Minibinder variants against a Clp protease subunit

The target was the bacterial ATP-dependent Clp protease proteolytic subunit.

Target sequence: MAHNQYQIPIVIEKSGRGERAYDIYSRLLKDRIIFIGGGIDDDVANLVVAQLLFLSNEDAKADISIYINSPGGSVTAGLAIYDTMQFVRPDVATYCCGMAASMGAILLAGGTMGKRFTLPNSRVLIHQPLISGVVTGPATELDIAAREIIRLRKRLYEILAGHTKQSYEQVERDCDRNKWLDAEEAVKYGCVDQVLQHMPESLRQPSEGGGLEP

Starting binder: SLWEILEELGITSAAEILRFFSAFTRLLLAAVRGGPEGEEEFEELLEELEPHFDNYDAAQARKQ

In silico complex, binder last:
């Protein structure tokens, strides 16, 4: 339903330089690569959801690769991405590059079991969700908002516990305050399956060019 | 492959990959938003990414 809504629009043609951006975007999608770089908001989620649905429709069997460098962001936006990752037929491999914090950590851990990776110097942060924005209104409306936030927190802890194989109670304790995990700690905790000591062979040979697919 | 794209962009380090991911994502979102503000942000991000896009142009010219 949303797949064509996030194509590169006519705006790029006006700039004259946008053709390169479109070409690079198309090549990344052809290679089934999705980047989540920076904060996660509704616009990011809509783009990534459209990419996931498009790639799933193009090939229901080949892996989709999501590279994550993100401090997190909106819980509801992140959950839209997460739900779509679980919904699509292909396996979804996840790679932590730099940082996966908050909802970024949820998406990292939410990759297909056995296909969740981190680079050696990356950091993973798990913590409780924070209220974003201002909640105003009569006391009844504030109570409704608070109950919804508590429900979301519980759901996020359930998701993380399921993907890390930690108990809900352990996740609750660990997320009470910021818990930073280096690459090896992220494997031990269950956020990822493996530390990739080297980028794919093609990335390790910049002066020679050519290479192997990731 | 991802390597081929990164090489053509002149990206050789993890730090450059991270900066590119962030800026390129914002570029695509600006394109989707459109309008005067989306067009302005898009042009600003194109300027930020110019060194990588210049490398990309050179790489495409070598293929011809």
């Amino acid at each position: 339903m949303a797949h064509n809504q996030y194509q590169i629009p006519i705006v790029i043609e006006k700039s004259g330089r946008g053709e390169r951006a479109y070409d690079i975007y198309s090549r990344l999608l052809k290679d089934r690569i999705i980047f989540i770089g920076g904060g996660i908001d509704d616009d990011v989620a809509n783009l990534v959801v459209a990419q996931l649905l498009f790639l799933s429709n193009e090939d229901a069997k080949a892996d989709i690769s999501i590279y994550i460098n993100s401090p997190g962001g909106s819980v509801t936006a992140g959950l839209a991405i997460y739900d779509t990752m679980q919904f699509v037929r292909p396996d979804v491999a996840t790679y932590c590059c730099g940082m996966a914090a908050s909802m970024g950590a949820i998406l990292l851990a939410g990759g297909t079991m056995g296909k969740r990776f981190t680079l050696p110097n990356s950091r993973v942060l798990i913590h409780q969700p924070l209220i974003s924005g201002v909640v105003t209104g009569p006391a009844t409306e504030l109570d409704i908002a608070a109950r919804e936030i508590i429900r979301l927190r519980k759901r996020l802890y359930e998701i993380l516990a399921g993907h890390t194989k930690q108990s809900y109670e352990q996740v609750e304790r660990d997320c009470d305050r910021n818990k930073w995990l280096d690459a090896e700690e992220a494997v031990k905790y269950g956020c990822v399956d493996q530390v990739l000591q080297h980028m794919p062979e093609s990335l390790r040979q910049p002066s020679e060019g050519g290479g192997l697919e990731p | 492959s991802l390597w081929e794209i990164l090489e053509e962009l002149g990206i050789t380090s993890a730090a450059e990959i991270l900066r590119f991911f962030s800026a390129f994502t914002r570029l695509l979102l600006a394109a989707v938003r459109g309008g005067p503000e989306g067009e302005e942000e898009f042009e600003e991000l194109l300027e930020e990414l110019e060194p990588h896009f210049d490398n990309y142009d050179a790489a495409q010219a070598r293929k011809q």

All structures and outcomes below were computed predictions, not laboratory measurements.

1. Introducing L18I+R26A sharply lowered predicted affinity relative to the starting binder, the first reference. Binder Leu18 had rested against target Asn69, Cys97 and Gly98, while Arg26 had no stable partner. The mutant could not be placed reliably, and neither swap could be blamed alone.

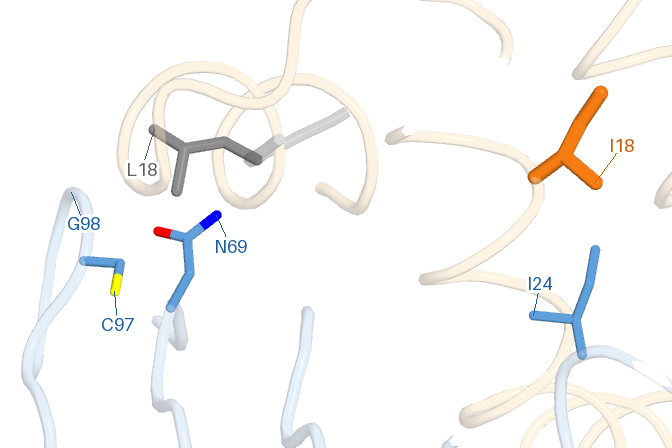
L18I overlaid on the reference pose near target Asn69, Cys97 and Gly98, with the old side chain gray, the new one orange and target residues blue. In every panel, a dashed line is a polar contact in that particular model; the text counts only contacts that most of the models share.

2. For I5D+Y56D, predicted binding was greatly weakened. Binder Ile5 had lain against target Arg27 and Leu28, and Tyr56 had covered target Arg20 and Ile24 while hydrogen-bonding to Asp23 and Arg27. No dependable pose remained, perhaps because short, charged aspartates could not replace that packing.

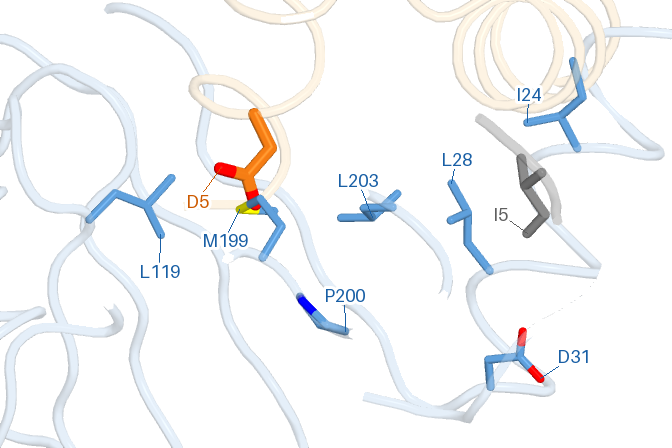
I5D overlaid on the reference pose, with target Ile24, Leu28 and Asp31.

3. The F21L mutant's affinity was expected to stay level with the reference. Leucine kept the contact with target Phe35 and exchanged Tyr67 for Cys97, suggesting that this second-helix position did not require a ring. The swap was not kept.

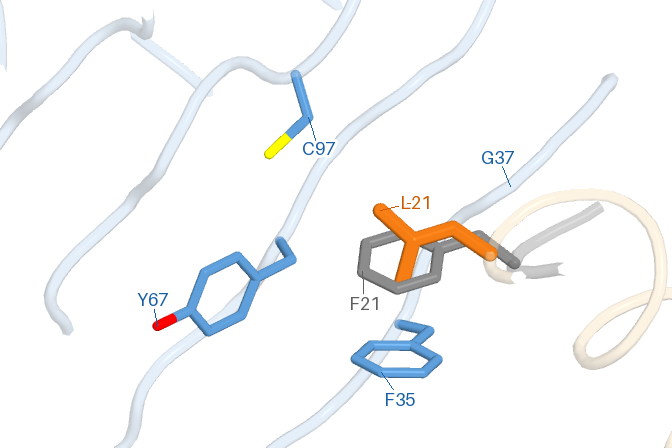
F21L with target Phe35, Tyr67 and Cys97.

4. According to the prediction, I5D+R33H bound far worse than the reference, with no trustworthy pose. Binder Arg33 had only grazed target Asp43. Placing a charge beside target Leu28 was again a plausible cause, although I5D was never tested alone.

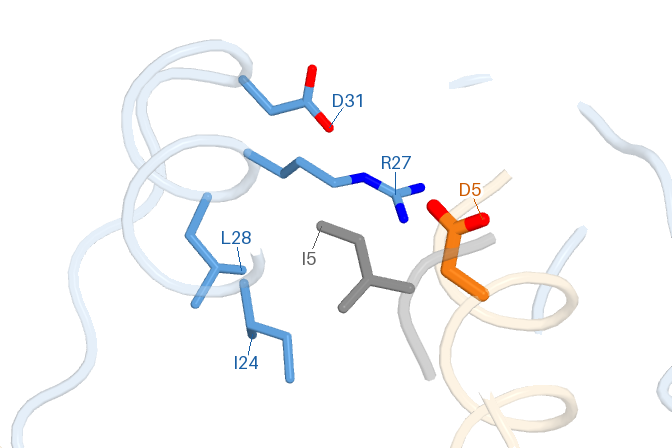
I5D overlaid on the reference pose, with target Arg27, Leu28 and Asp31.

5. Introducing T12L+F21E greatly lowered modelled affinity and left the pose uncertain. Binder Thr12, in a loop, had lacked a lasting contact, whereas Phe21 had met target Phe35 and Tyr67. Since leucine was tolerated at 21, burying a carboxylate against those rings seemed the likelier problem.

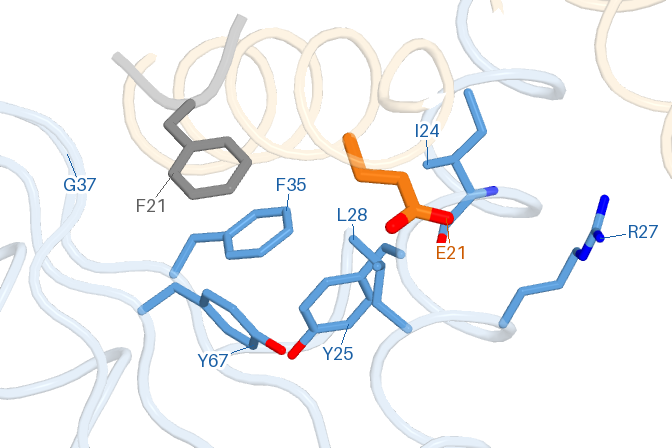
F21E overlaid on the reference pose, with target Phe35 and Tyr67.

6. For D54Y+D57T, predicted binding was essentially unchanged, and the reference stayed. Binder Thr57 replaced a salt bridge to target Arg20 with a hydrogen bond, which may have compensated. Asp54 had only brushed that arginine, and tyrosine found no steady partner.

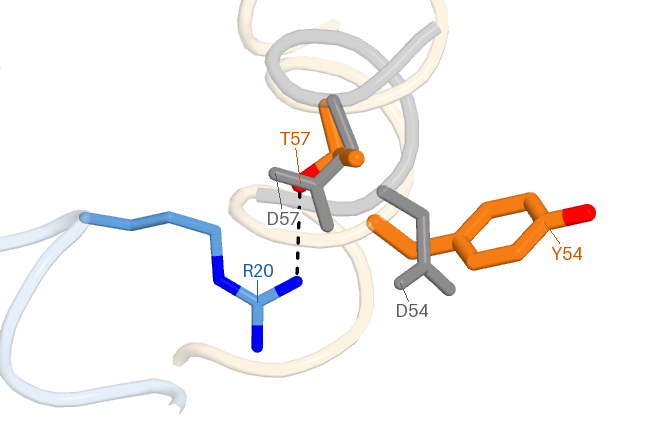
D54Y+D57T with target Arg20.

7. The Y56V+Q60Y mutant's affinity was expected to sink far below the reference, and its placement was unreliable. Binder Gln60 had scarcely reached target Arg27. Valine at 56 could not supply tyrosine's side-chain hydrogen bonds and was perhaps too short to cover target Ile24, though either swap could have contributed.

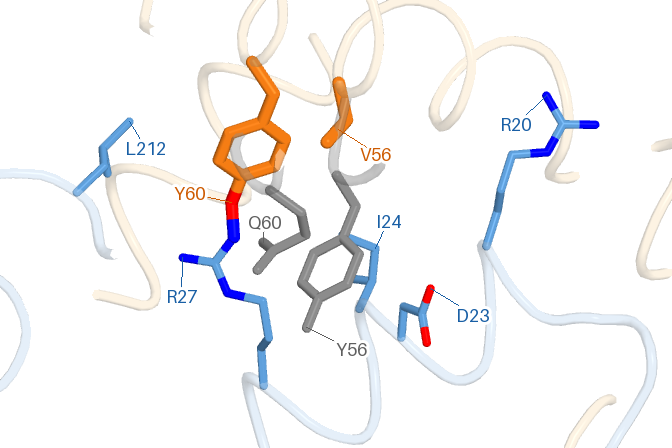
Y56V+Q60Y with target Arg20, Asp23, Ile24 and Arg27.

8. According to the prediction, W3D+E39I bound far worse than the reference. Binder Trp3 had leaned on target Leu203, and Glu39 on target Val11. Losing tryptophan's broad nonpolar surface might have mattered, but no credible pose emerged to clarify either swap's role.

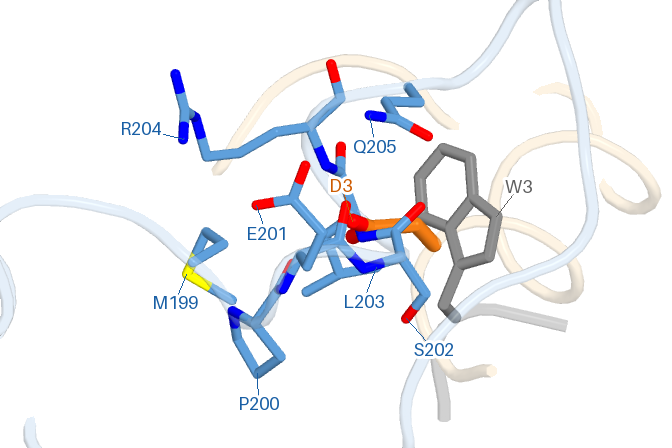
W3D overlaid on the reference pose, with target Met199, Pro200 and Leu203.

9. Introducing L6R+L29S steeply lowered computed affinity and left no settled pose. Binder Leu6 had touched target Leu203, while Leu29 had sat against target Asp43, Val44 and Leu47. Both swaps put polar groups at largely nonpolar contacts, a likely source of the loss.

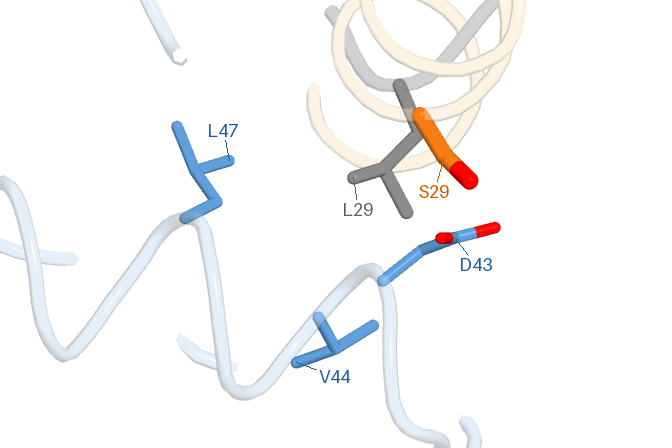
L29S overlaid on the reference pose, with target Asp43, Val44 and Leu47.

10. For S22L+E43Q, predicted binding was about the same, and neither swap was kept. Binder Leu22, like serine, only skimmed target Gly37 and Gly38. Gln43 gave up the salt bridge to target Arg17 and just reached Ser15, suggesting that the bridge was dispensable.

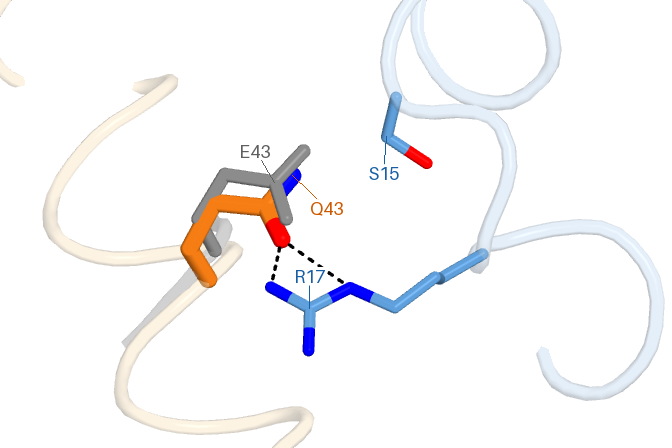
E43Q with target Ser15 and Arg17.

11. The L18E+S22N mutant's affinity was expected to rise above the reference. Binder Glu18 retained target Asn69 but lost Cys97 and Gly98, and Asn22 remained at the fringe of target Gly37 and Gly38. Polar side chains may have suited this patch of amide and backbone groups, but the contacts did not explain the gain. This mutant became the reference.

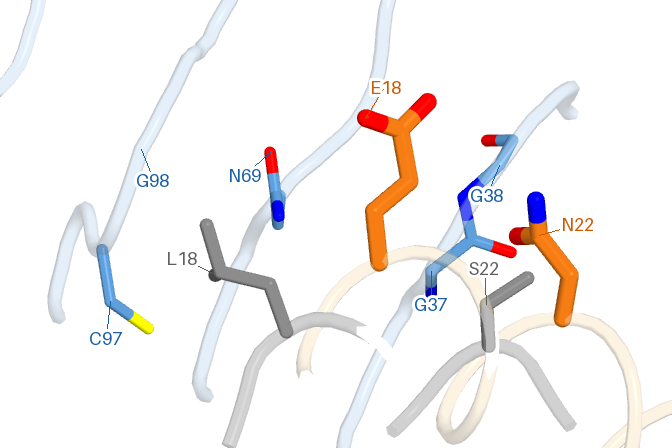
L18E+S22N with target Gly37, Gly38, Asn69, Cys97 and Gly98.

12. According to the prediction, F21M bound better than the new reference, in which binder Phe21 had engaged only target Phe35. Methionine also reached target Tyr67, Ile68, Asn69 and Cys97. Nearby, binder Asn22 gained a hydrogen bond to target Asn69, and Thr25 another to the target's Gly37 backbone. A flexible, unbranched nonpolar chain apparently fitted these strands better than a rigid ring. The swap was carried forward.

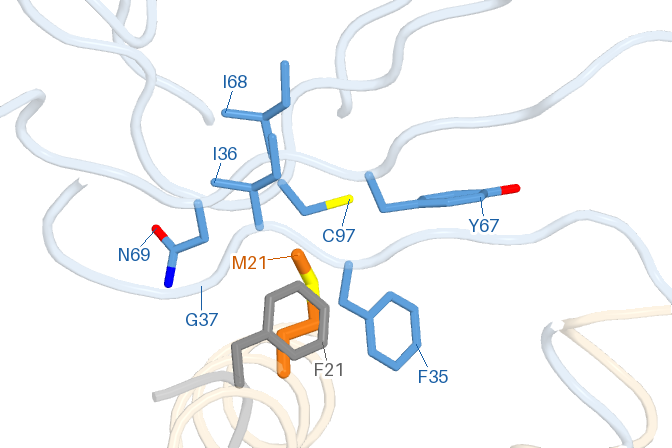
F21M with target Phe35, Tyr67, Ile68, Asn69 and Cys97.

13. Introducing L29V+Y56W raised predicted affinity, and both swaps entered the reference. Binder Val29 kept target Asp43 and Val44 but released Leu47. Trp56 lost tyrosine's hydrogen bonds and lay against target Ile24 and Arg27. Elsewhere, binder Glu4 and Arg26 gained salt bridges to target Arg27 and Asp41, respectively. Alongside the aspartate and valine mutants, this suggested that aromatic bulk mattered more than hydrogen bonding at 56, although that position was never changed alone.

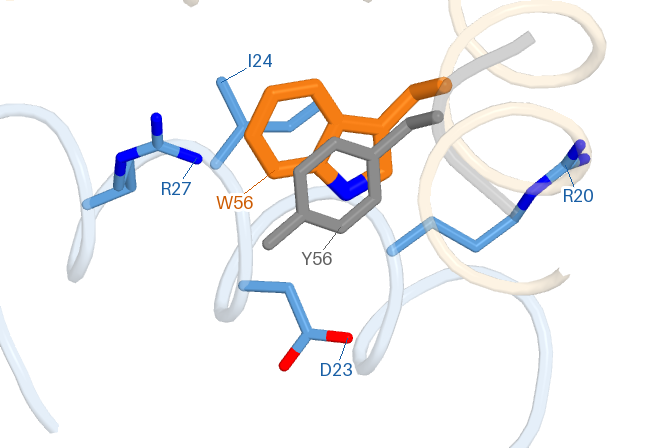
Y56W with target Arg20, Asp23, Ile24 and Arg27.

14. For W3F, predicted binding was effectively unchanged. The binder's contact moved from target Met199 to Arg204, so this stretch near the target's C-terminus seemed to accept either ring. Trp3 was retained.

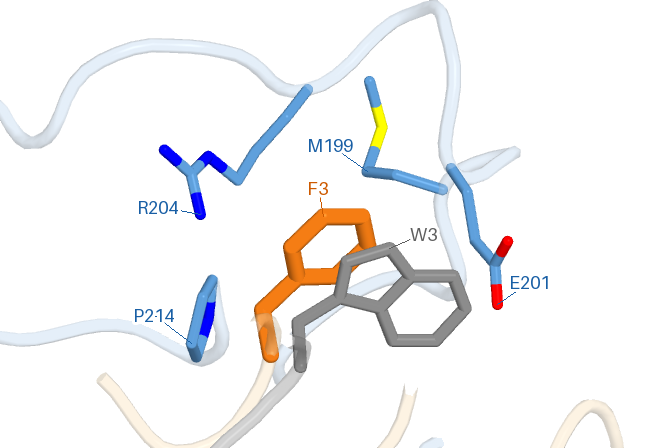
W3F with target Met199 and Arg204.

15. The F24V+L27V mutant's affinity was expected to fall below the reference. Binder Phe24 had spanned target Ile24, Tyr25 and Leu28; valine met Leu28 and Phe35 instead. Binder position 27 went from grazing target Ala21 to contacting Tyr25. The pose shifted, and binder Arg26 lost its bridge to target Asp41. The smaller side chains may have forced a poorer seating, and both were dropped.

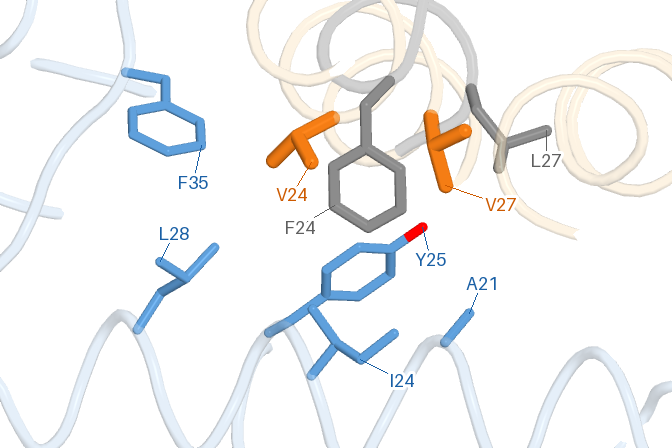
F24V+L27V with target Ala21, Ile24, Tyr25, Leu28 and Phe35.

16. According to the prediction, I17F+L46A bound better than the reference, which it replaced. Binder Ile17 had made no consistent contact, but phenylalanine reached target Phe35, Tyr67 and Cys97. Neighboring Glu18 gained a hydrogen bond to the target's Gly98 backbone, while binder Ala46 still touched target Arg17, as leucine had. Added aromatic packing was a reasonable explanation, though the swaps were not separated.

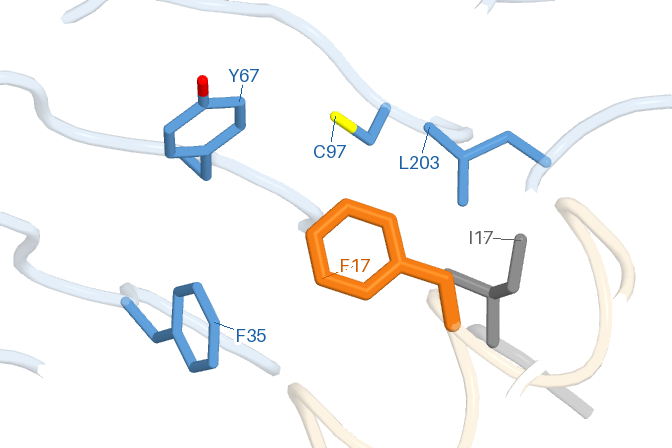
I17F with target Phe35, Tyr67 and Cys97.

17. Introducing R26L+E43Q kept modelled affinity about level, and the reference stood. The swaps removed salt bridges to target Asp41 and Arg17, while binder Glu50 gained one to target Arg20. The lost pairs either contributed little or were offset.

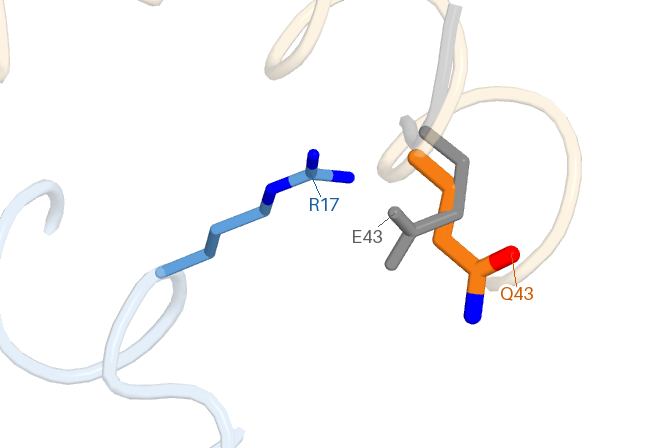
E43Q with target Arg17.

18. For L9K+I11M, predicted binding was severely weakened, and the mutant was discarded. Binder Leu9 had rested on target Ile24, and Ile11 had brushed target Ser202; neither replacement held a contact. Binder Ser1, Glu4 and Ile5 also lost interactions with target Asp31, Arg27 and Leu28, respectively. A charge at a nonpolar site may have loosened the first helix, though I11M could have contributed.

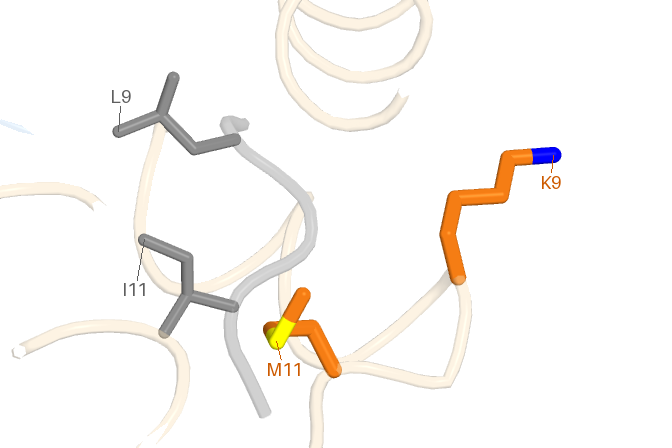
L9K+I11M, with the reference binder overlaid on the mutant's pose.

The best design was mutant 16, carrying I17F+L18E+F21M+S22N+L29V+L46A+Y56W. It was predicted to bind far better than the start, with a confidently modelled interface.

Final binder: SLWEILEELGITSAAEFERFMNAFTRLLVAAVRGGPEGEEEFEELAEELEPHFDNWDAAQARKQ

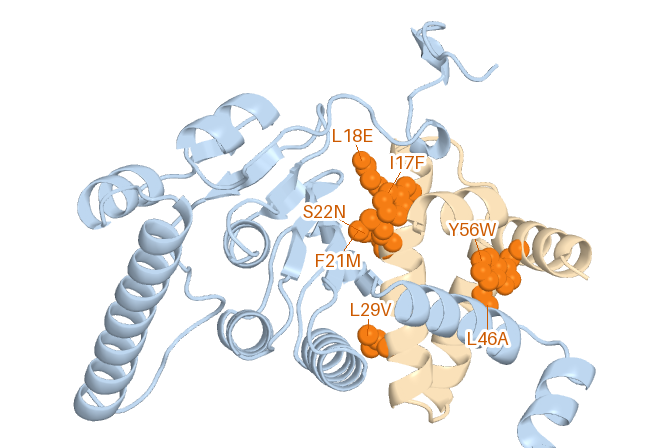
The final complex, with the target pale blue, the binder pale orange and side chains differing from the start as orange spheres.

The predictions favored nonpolar coverage of target Phe35 and Tyr67 by binder Met21 and Phe17, bordered by polar Glu18 and Asn22, which hydrogen-bonded to the target. Only F21M was isolated as an improvement. Against the target helix bearing Ile24, Arg27 and Leu28, they favored aromatics at binder positions 24 and 56 and aliphatic chains at 5 and 9. An aromatic at binder position 3 and leucine at 6 suited the target's C-terminal stretch, and valine at 29 sufficed against target Val44. Salt bridges from binder positions 26, 43 and 57 appeared replaceable. The changes to avoid, all inferred from paired swaps, were charges at binder positions 3, 5, 6, 9 and 21, serine at 29, and small side chains at 24 or 56.